Minibinder design against the metal-binding motif of CopZ

A methionine lying between two cysteines marks this site on the copper chaperone CopZ from Ruoffia. The starting design was a helical minibinder of 93 residues. Every structure and binding outcome described here came from prediction, and none was measured.

Target sequence, possibly a single domain of the protein: MKKEQFEVAGMGCMNCSKTIQNTLSNLDGVSDATVDFANKTADVTYDDTVVSKVDMLTAVSDAGYQLL

Starting binder: SMVTERDLERIIDRIESIIDELRRNDDLDADLIRQLDDAVATLHDMVMEAKKQGLSEELIRRGLRLQEASADMFTRFIRQNGAAAAAALAARN

A model of the two together, with the target as the first chain:
Amino acid sequence: MKKEQFEVAGMGCMNCSKTIQNTLSNLDGVSDATVDFANKTADVTYDDTVVSKVDMLTAVSDAGYQLL
Amino acid sequence: SMVTERDLERIIDRIESIIDELRRNDDLDADLIRQLDDAVATLHDMVMEAKKQGLSEELIRRGLRLQEASADMFTRFIRQNGAAAAAALAARN
Repeated sequence: MKKEQFEVAGMGCMNCSKTIQNTLSNLDGVSDATVDFANKTADVTYDDTVVSKVDMLTAVSDAGYQLL
Repeated sequence: SMVTERDLERIIDRIESIIDELRRNDDLDADLIRQLDDAVATLHDMVMEAKKQGLSEELIRRGLRLQEASADMFTRFIRQNGAAAAAALAARN
């Protein structure tokens, strides 16, 4: 399991942070995703043999936000 | 679903009005913050659709700027009331 913190762009509302958190948590290989609205960060715990950084970036981009 | 430029202008105007009201007060009103949060979530979906439809770039840019201004309001609310209070607003039914 890998733990990584990402910056998040495009998070303009508190409901938006909930959407980003659910998007990441719903990916196969992600065991935990916690989004902090005030700090604009996402803390993700994931199995890097199942899910890649590109997979996470793509899922968040498809939801209309940016994972950096 | 289809979004018109009139729809986008209406939500933008509503958000601007809420932000103006919040800026007039030192003590950020929780009901206005909740209304702002709902409206900005709607704006986000409308901006995504507006980009897909190729609507006015200027109107889309106004929407994106409002998302940033709204984020400042939410950050101020969190600083005054704590993250738990802010999370309770986002968990609405």

That methionine, target Met14, sat in a helix just after the loop carrying Gly12 and Cys13. From the binder's second helix, Asp37 hydrogen-bonded to target Met14 and Asn15, Val40 rested on target Gly12 and Cys13, and His44 and Met48 covered target Ala63 to Tyr65. Binder Phe74 in the third helix and Ala90 in the fourth also met target Met14. All mutations were in the binder, and each variant was built from and compared with the running best.

The first variant, p.Ala90Leu with p.Arg92Asn, was predicted to improve binding. Leucine kept the alanine's contact with target Met14 and extended to Lys18, while binder Ile78 also settled against that methionine. Position 92 had no steady contact before or after, so the larger nonpolar surface at 90 was the likelier cause. Both mutations entered the running best.

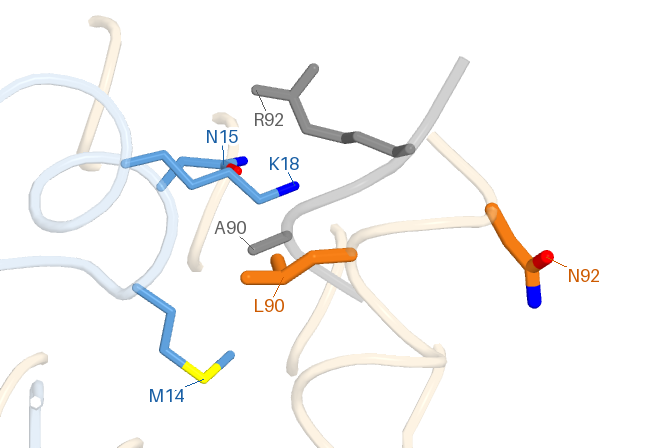
Mutations p.Ala90Leu and p.Arg92Asn with target Met14, Asn15 and Lys18, showing old side chains in gray, new ones in orange and target residues in blue. Dashes in these pictures mark polar contacts in a single prediction; the text follows the consensus of the predictions, so the two can differ.

Combining p.Asp38Tyr with p.Leu90Phe gave a predicted loss. Binder position 38, in the second helix, gave up its faint touch on target Asn15. Phe90 still lay on target Met14 but met Lys18 through a backbone hydrogen bond instead of packing. A rigid ring may have fitted less well than leucine, though either mutation could have been responsible.

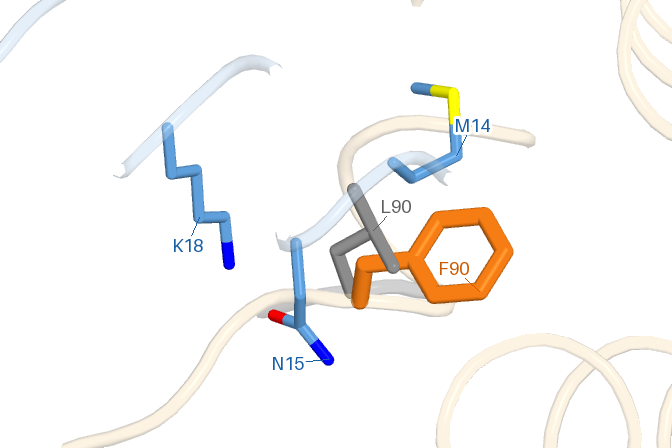
Mutation p.Leu90Phe with target Met14, Asn15 and Lys18.

With p.Gln67Ile and p.Phe74Trp, both in the third helix, the binder was predicted to bind much more weakly. Position 67 remained marginal. Tryptophan kept the phenylalanine's contacts with target Met14 and Phe37 but lost Gly12 and Cys13, and binder Val40, His44 and Met48 each lost a contact, despite some gains elsewhere. The larger ring may have pushed the binder out of its seat.

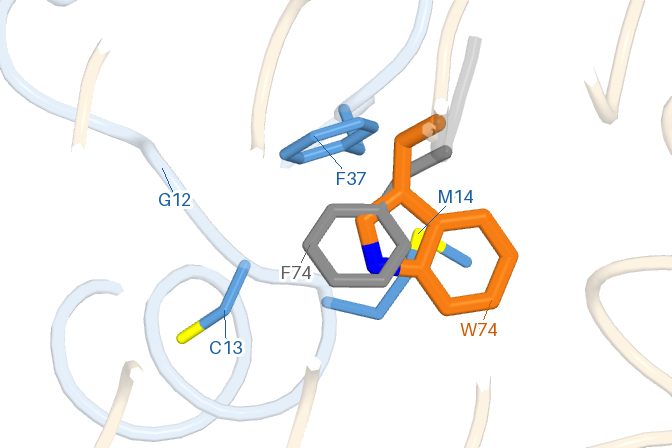
Mutation p.Phe74Trp with target Gly12, Cys13, Met14 and Phe37.

The pair p.Met48Gly and p.Asn93Tyr was predicted to be strongly deleterious. Binder Met48 had packed against target Ala63 and Gly64, and glycine left no steady contact there. Tyr93, at the binder's tip, firmed up a glancing contact with target Asn15, but this apparently could not offset the missing methionine. Glycine also tends to destabilize helices.

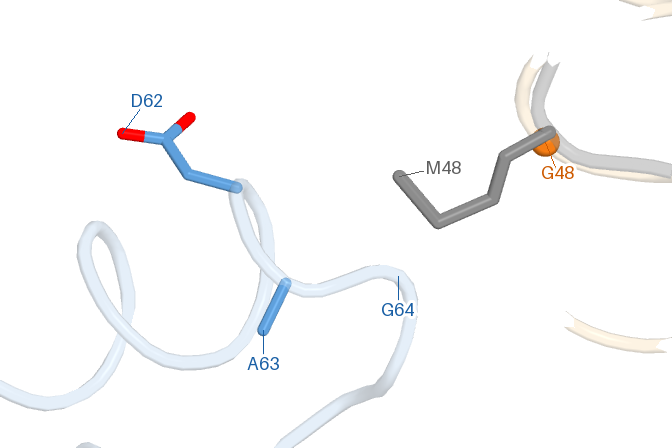
Mutation p.Met48Gly with target Asp62, Ala63 and Gly64.

Introducing p.His44Val and p.Leu89Ile was predicted to impair binding. Binder His44 had lain against target Gly64 and Tyr65, hydrogen-bonding to the tyrosine and the Ala63 backbone. Valine, short and nonpolar, kept only the packing on Tyr65. The lost bonds probably outweighed the closer contact that Ile89, in the fourth helix, made with target Met14.

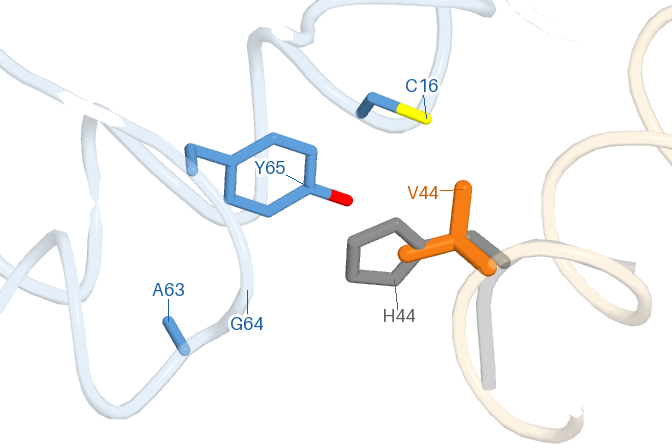
Mutation p.His44Val with target Cys16, Ala63, Gly64 and Tyr65.

The variant carrying p.Phe74Glu and p.Leu89Val showed a predicted gain. Glutamate gave up the phenylalanine's contact with target Gly12, still packed against Cys13, Met14 and Phe37, and added a hydrogen bond to the Met14 backbone. Backbone NH groups at the start of a helix often welcome a carboxylate, which may explain the result. Val89 lost the leucine's faint touch on target Met14. Elsewhere, binder Ser70 bonded to the target Gly12 backbone, Thr75 met target Ala38, and Asp37 met target Cys13. Both mutations were carried forward.

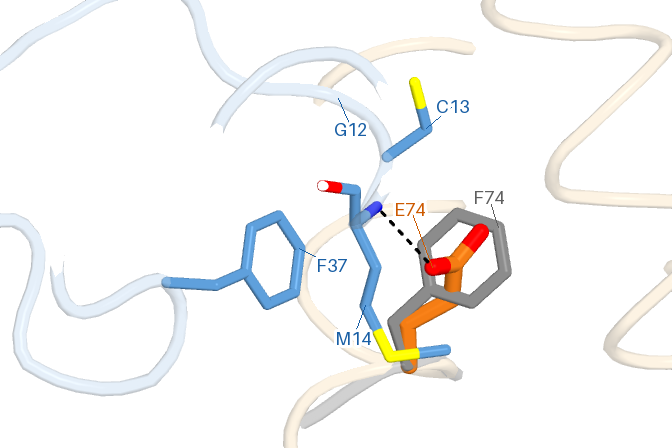
Mutation p.Phe74Glu with target Gly12, Cys13, Met14 and Phe37.

Together, p.Ala41Ser and p.Phe77Trp were predicted to be neutral. Serine, like alanine, only grazed the target near Cys13. Trp77 reached target Met14 from the third helix, as phenylalanine had not, and binder Arg79 bonded to the target Ala38 backbone. Binder Asp37 and Ile78 lost packing, however, so the changes may have cancelled. The running best stood.

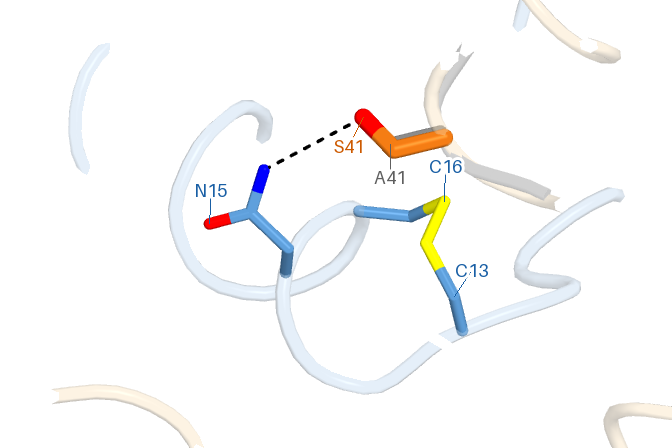
Mutation p.Ala41Ser with target Cys13, Asn15 and Cys16.

A large predicted loss followed p.Ile33Val with p.Arg79Pro. Binder Ile33 had only brushed target Met14, and Arg79 target Ala38 and Asn39; neither replacement made steady contact. Such small losses hardly explained the result. Proline may have distorted the third helix, where binder Thr75 lost its hydrogen bond to target Lys40.

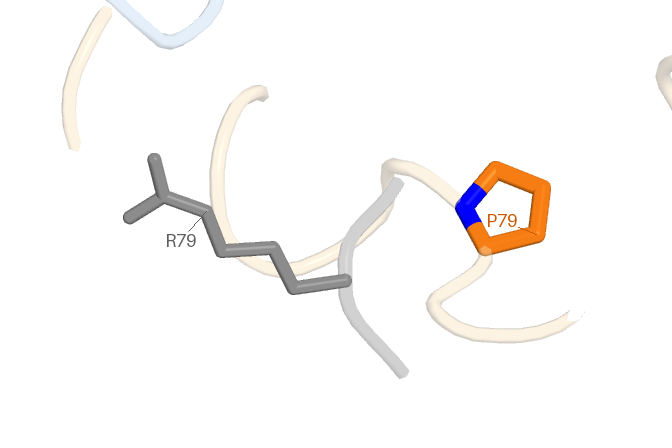
Mutation p.Arg79Pro, with the old binder laid onto the new pose and no target residue close enough to draw.

The combination of p.Met48Ser and p.Ala86Ile was predicted to bind more weakly. Serine did not replace the methionine's packing on target Ala63 and Gly64, presumably for lack of reach. In the fourth helix, Ile86 met target Met14 just as alanine had, with no new partner to show for its bulk.

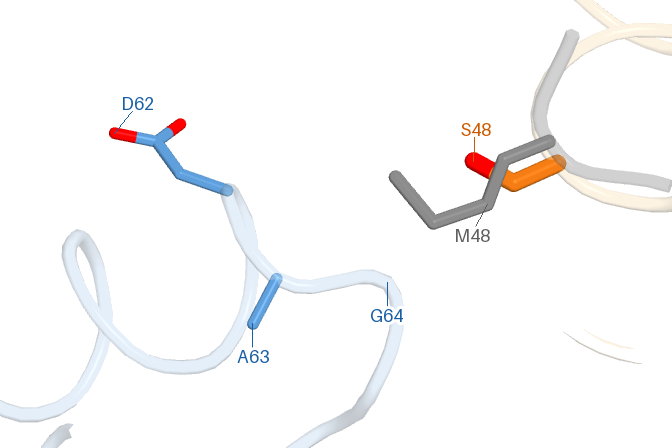
Mutation p.Met48Ser with target Asp62, Ala63 and Gly64.

Pairing p.Asp37Lys with p.Ser70Ile was predicted to impair binding severely. The variant could not be placed on the target with confidence, so its contacts were unknown. Binder Asp37 had bonded to the backbone of target Met14 and Asn15, and Ser70 to that of Gly12. Lysine reversed the charge and isoleucine removed the hydroxyl, plausibly breaking both attachments.

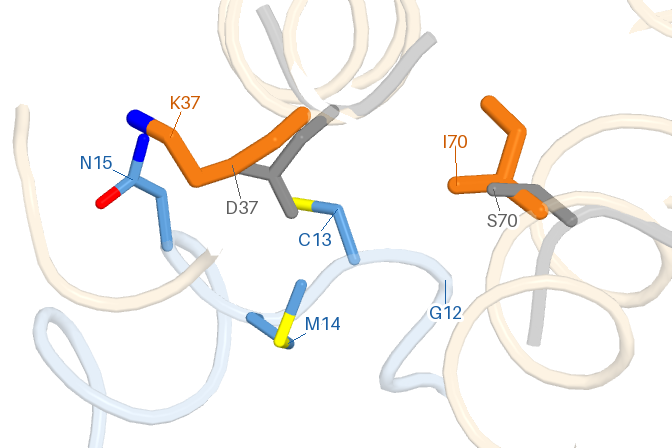
Mutations p.Asp37Lys and p.Ser70Ile, laid onto the earlier design's pose, with target Gly12, Cys13, Met14 and Asn15.

For p.Asp37Asn with p.Asn93Lys, the result was a predicted loss. Asparagine still packed against target Cys13 and Asn15 but lost Met14 and all the aspartate's hydrogen bonds. Lys93 gave up only a glancing touch on target Asn15. Because asparagine nearly matches aspartate in shape, this suggested that the carboxylate itself mattered.

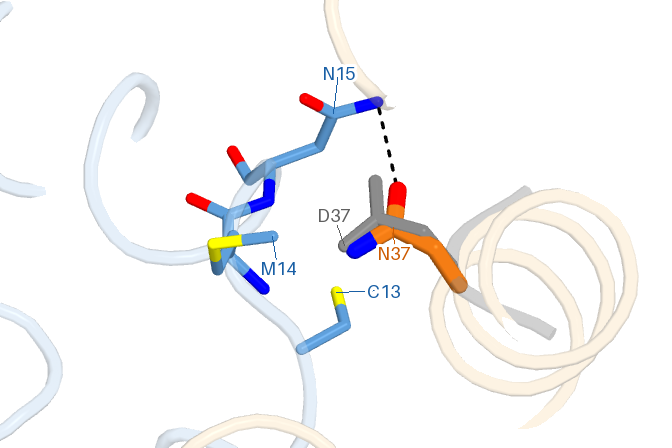
Mutation p.Asp37Asn with target Cys13, Met14 and Asn15.

In the fourth helix, p.Ala86Leu and p.Leu90Lys were predicted to be deleterious. Leu86 kept the alanine's contact with target Met14, but Lys90 only skimmed the methionine that leucine had packed against. A positive charge probably suited this spot poorly, given the nonpolar methionine and nearby target Lys18.

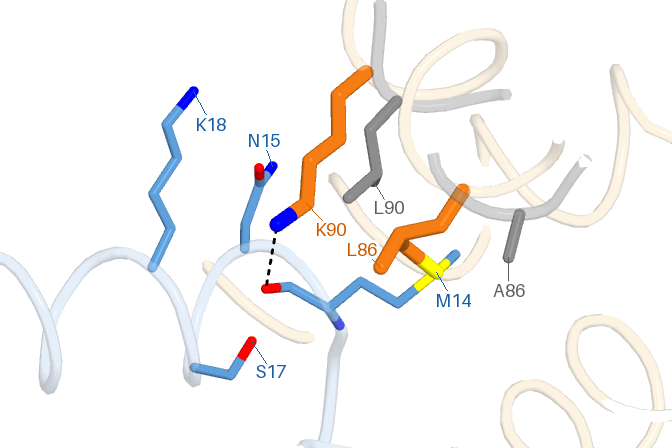
Mutations p.Leu90Lys and p.Ala86Leu with target Met14, Asn15, Ser17 and Lys18.

The variant with p.Ala41Glu and p.Leu90Ile was predicted to bind more tightly. Glutamate packed against target Cys13, which alanine had scarcely reached, while isoleucine preserved the leucine's contact with target Met14. The added reach at 41 was the visible difference, although neither mutation was tested alone. This became the running best.

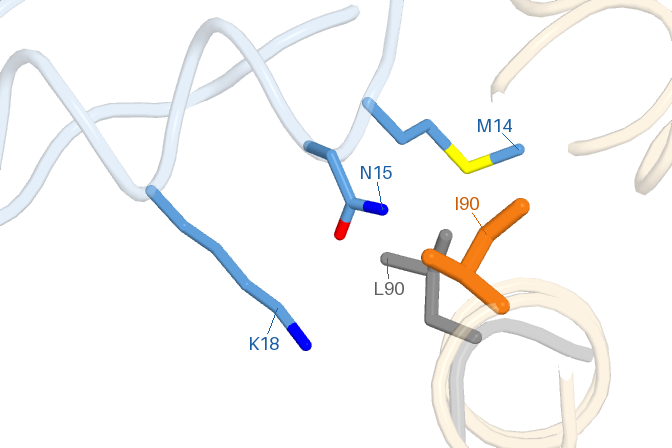
Mutation p.Leu90Ile with target Met14, Asn15 and Lys18.

Changing the second helix with p.Ile33Phe and p.His44Met brought a large predicted loss. Phe33 packed on target Met14, which isoleucine had only brushed, but binder Glu74 lost its packing there. Met44 made none of the histidine's hydrogen bonds and merely skirted target Gly64 and Tyr65. Both crowding at the target methionine and the loss of the polar ring may have contributed.

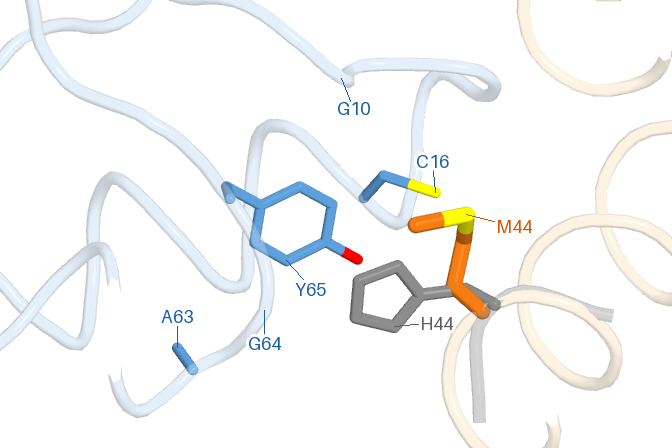
Mutation p.His44Met with target Gly10, Cys16, Ala63, Gly64 and Tyr65.

The mutations p.Met48Val and p.Ser70Gln were predicted to weaken binding greatly. Valine lost target Ala63 and hardly reached Gly64, suggesting that nonpolar character without length was insufficient. Glutamine retained the serine's bond to the target Gly12 backbone, but its size may have shifted the third helix, since binder Glu74 lost target Cys13 and Thr75 lost its bond to target Lys40.

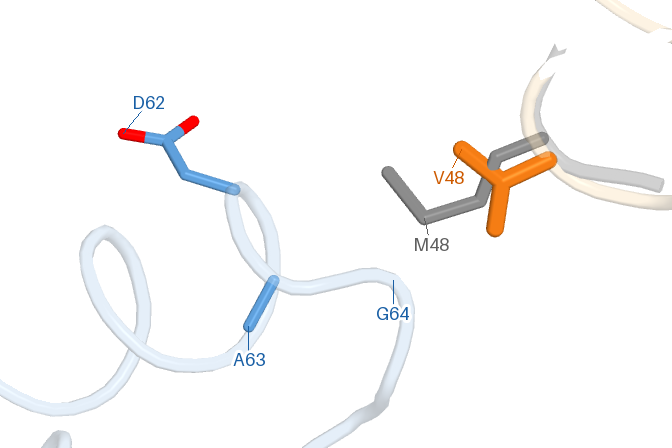
Mutation p.Met48Val with target Asp62, Ala63 and Gly64.

With p.His44Phe and p.Thr75Lys, the predicted effect was strongly deleterious. Phenylalanine reproduced the histidine's packing on target Gly64 and Tyr65 without its hydrogen bonds. Lys75 lost the threonine's packing on target Ala38 and its bond to target Lys40, which a second positive charge might repel. Binder Ser70 also lost its bond to target Gly12.

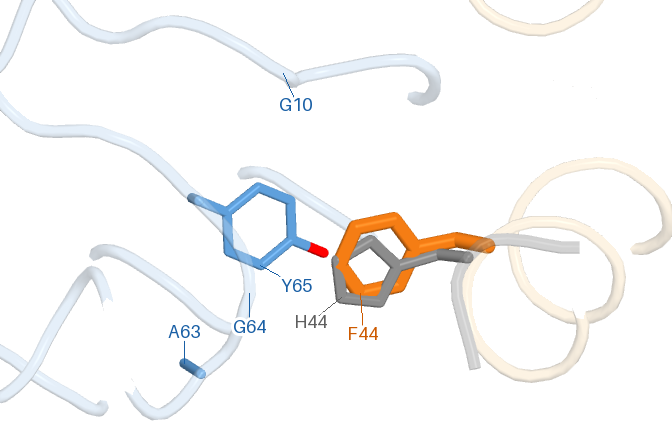
Mutation p.His44Phe with target Gly10, Ala63, Gly64 and Tyr65.

The adjacent mutations p.Ser70Glu and p.Ala71Ser produced a large predicted loss. Glu70 packed on target Cys13 but dropped the bond to the Gly12 backbone. Ser71 bonded to target Lys40, which alanine had only grazed, while binder Thr75 lost that same partner. Binder Val40 and Glu74 also lost contacts with the target's Gly12–Cys13 loop, perhaps displaced by the longer side chain at 70.

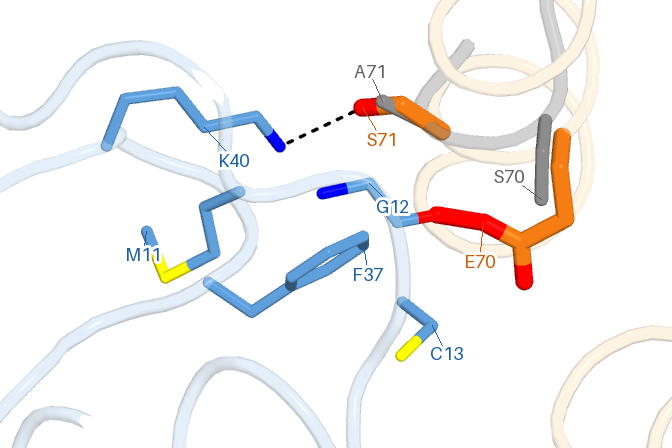
Mutations p.Ala71Ser and p.Ser70Glu with target Met11, Gly12, Cys13, Phe37 and Lys40.

Combining p.Asp37Asn with p.Ser70Thr was predicted to impair binding greatly. Asparagine again lost the aspartate's hydrogen bonds, and threonine, despite its hydroxyl, no longer bonded to target Gly12. New bonds from binder Glu41 to target Asn15 and from the binder Ala71 backbone to target Gly12 did not compensate. The loss exceeded that of the earlier Asn37 variant, hinting that even an extra methyl at 70 was costly, though the two variants differed elsewhere too.

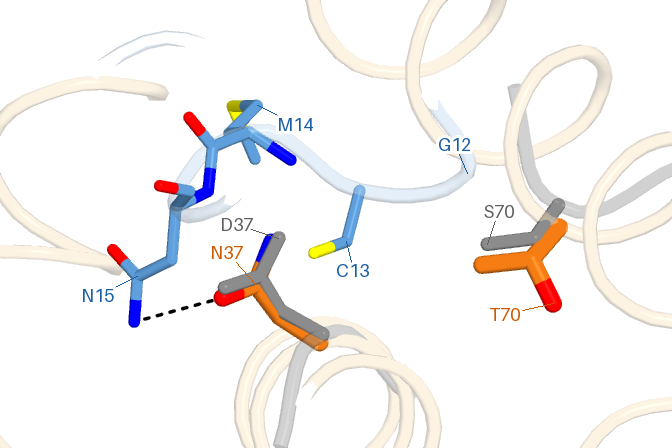
Mutations p.Asp37Asn and p.Ser70Thr with target Gly12, Cys13, Met14 and Asn15.

The best design overall differed from the start by p.Ala41Glu, p.Phe74Glu, p.Leu89Val, p.Ala90Ile and p.Arg92Asn. It was predicted to bind much more tightly than the starting design, and its interface was modelled with confidence.

Final binder: SMVTERDLERIIDRIESIIDELRRNDDLDADLIRQLDDAVETLHDMVMEAKKQGLSEELIRRGLRLQEASADMETRFIRQNGAAAAAAVIANN

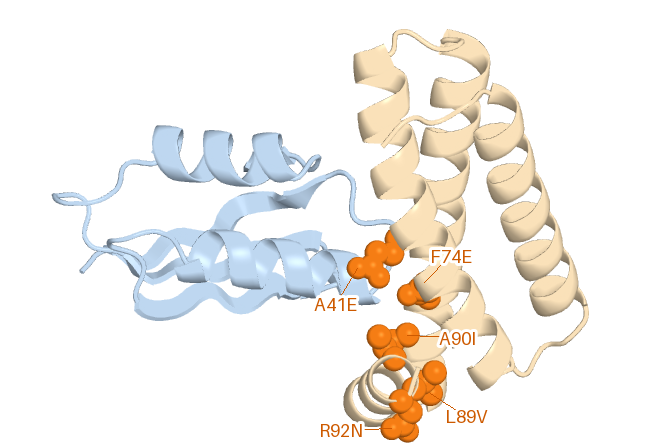
The whole final complex, with the target in pale blue, the binder in pale orange and side chains that differ from the start as orange spheres.

Because mutations came in pairs, the preferences at single positions remained inferences. The predictions favored carboxylates at binder positions 37 and 74, bonding to the backbone around target Met14, with Asp37 also engaging Asn15. They favored nonpolar cover for that methionine from binder Ile78, Ala86 and leucine or isoleucine at 90. Along target Gly12 and Cys13, they favored Val40, the reach of Glu41 and a small hydrogen-bonding serine at 70. Target Ala63 to Tyr65 was best served by histidine at 44, which both packed and bonded, and a long methionine at 48, while binder Thr75 suited target Ala38 and Lys40.

The predictions argued against removing the charge at 37, replacing the histidine at 44, shortening 48 or enlarging 70. Variants with tryptophan at 74, extra bulk at 86, lysine at 37, 75 or 90, or proline in the third helix were also predicted to bind more weakly.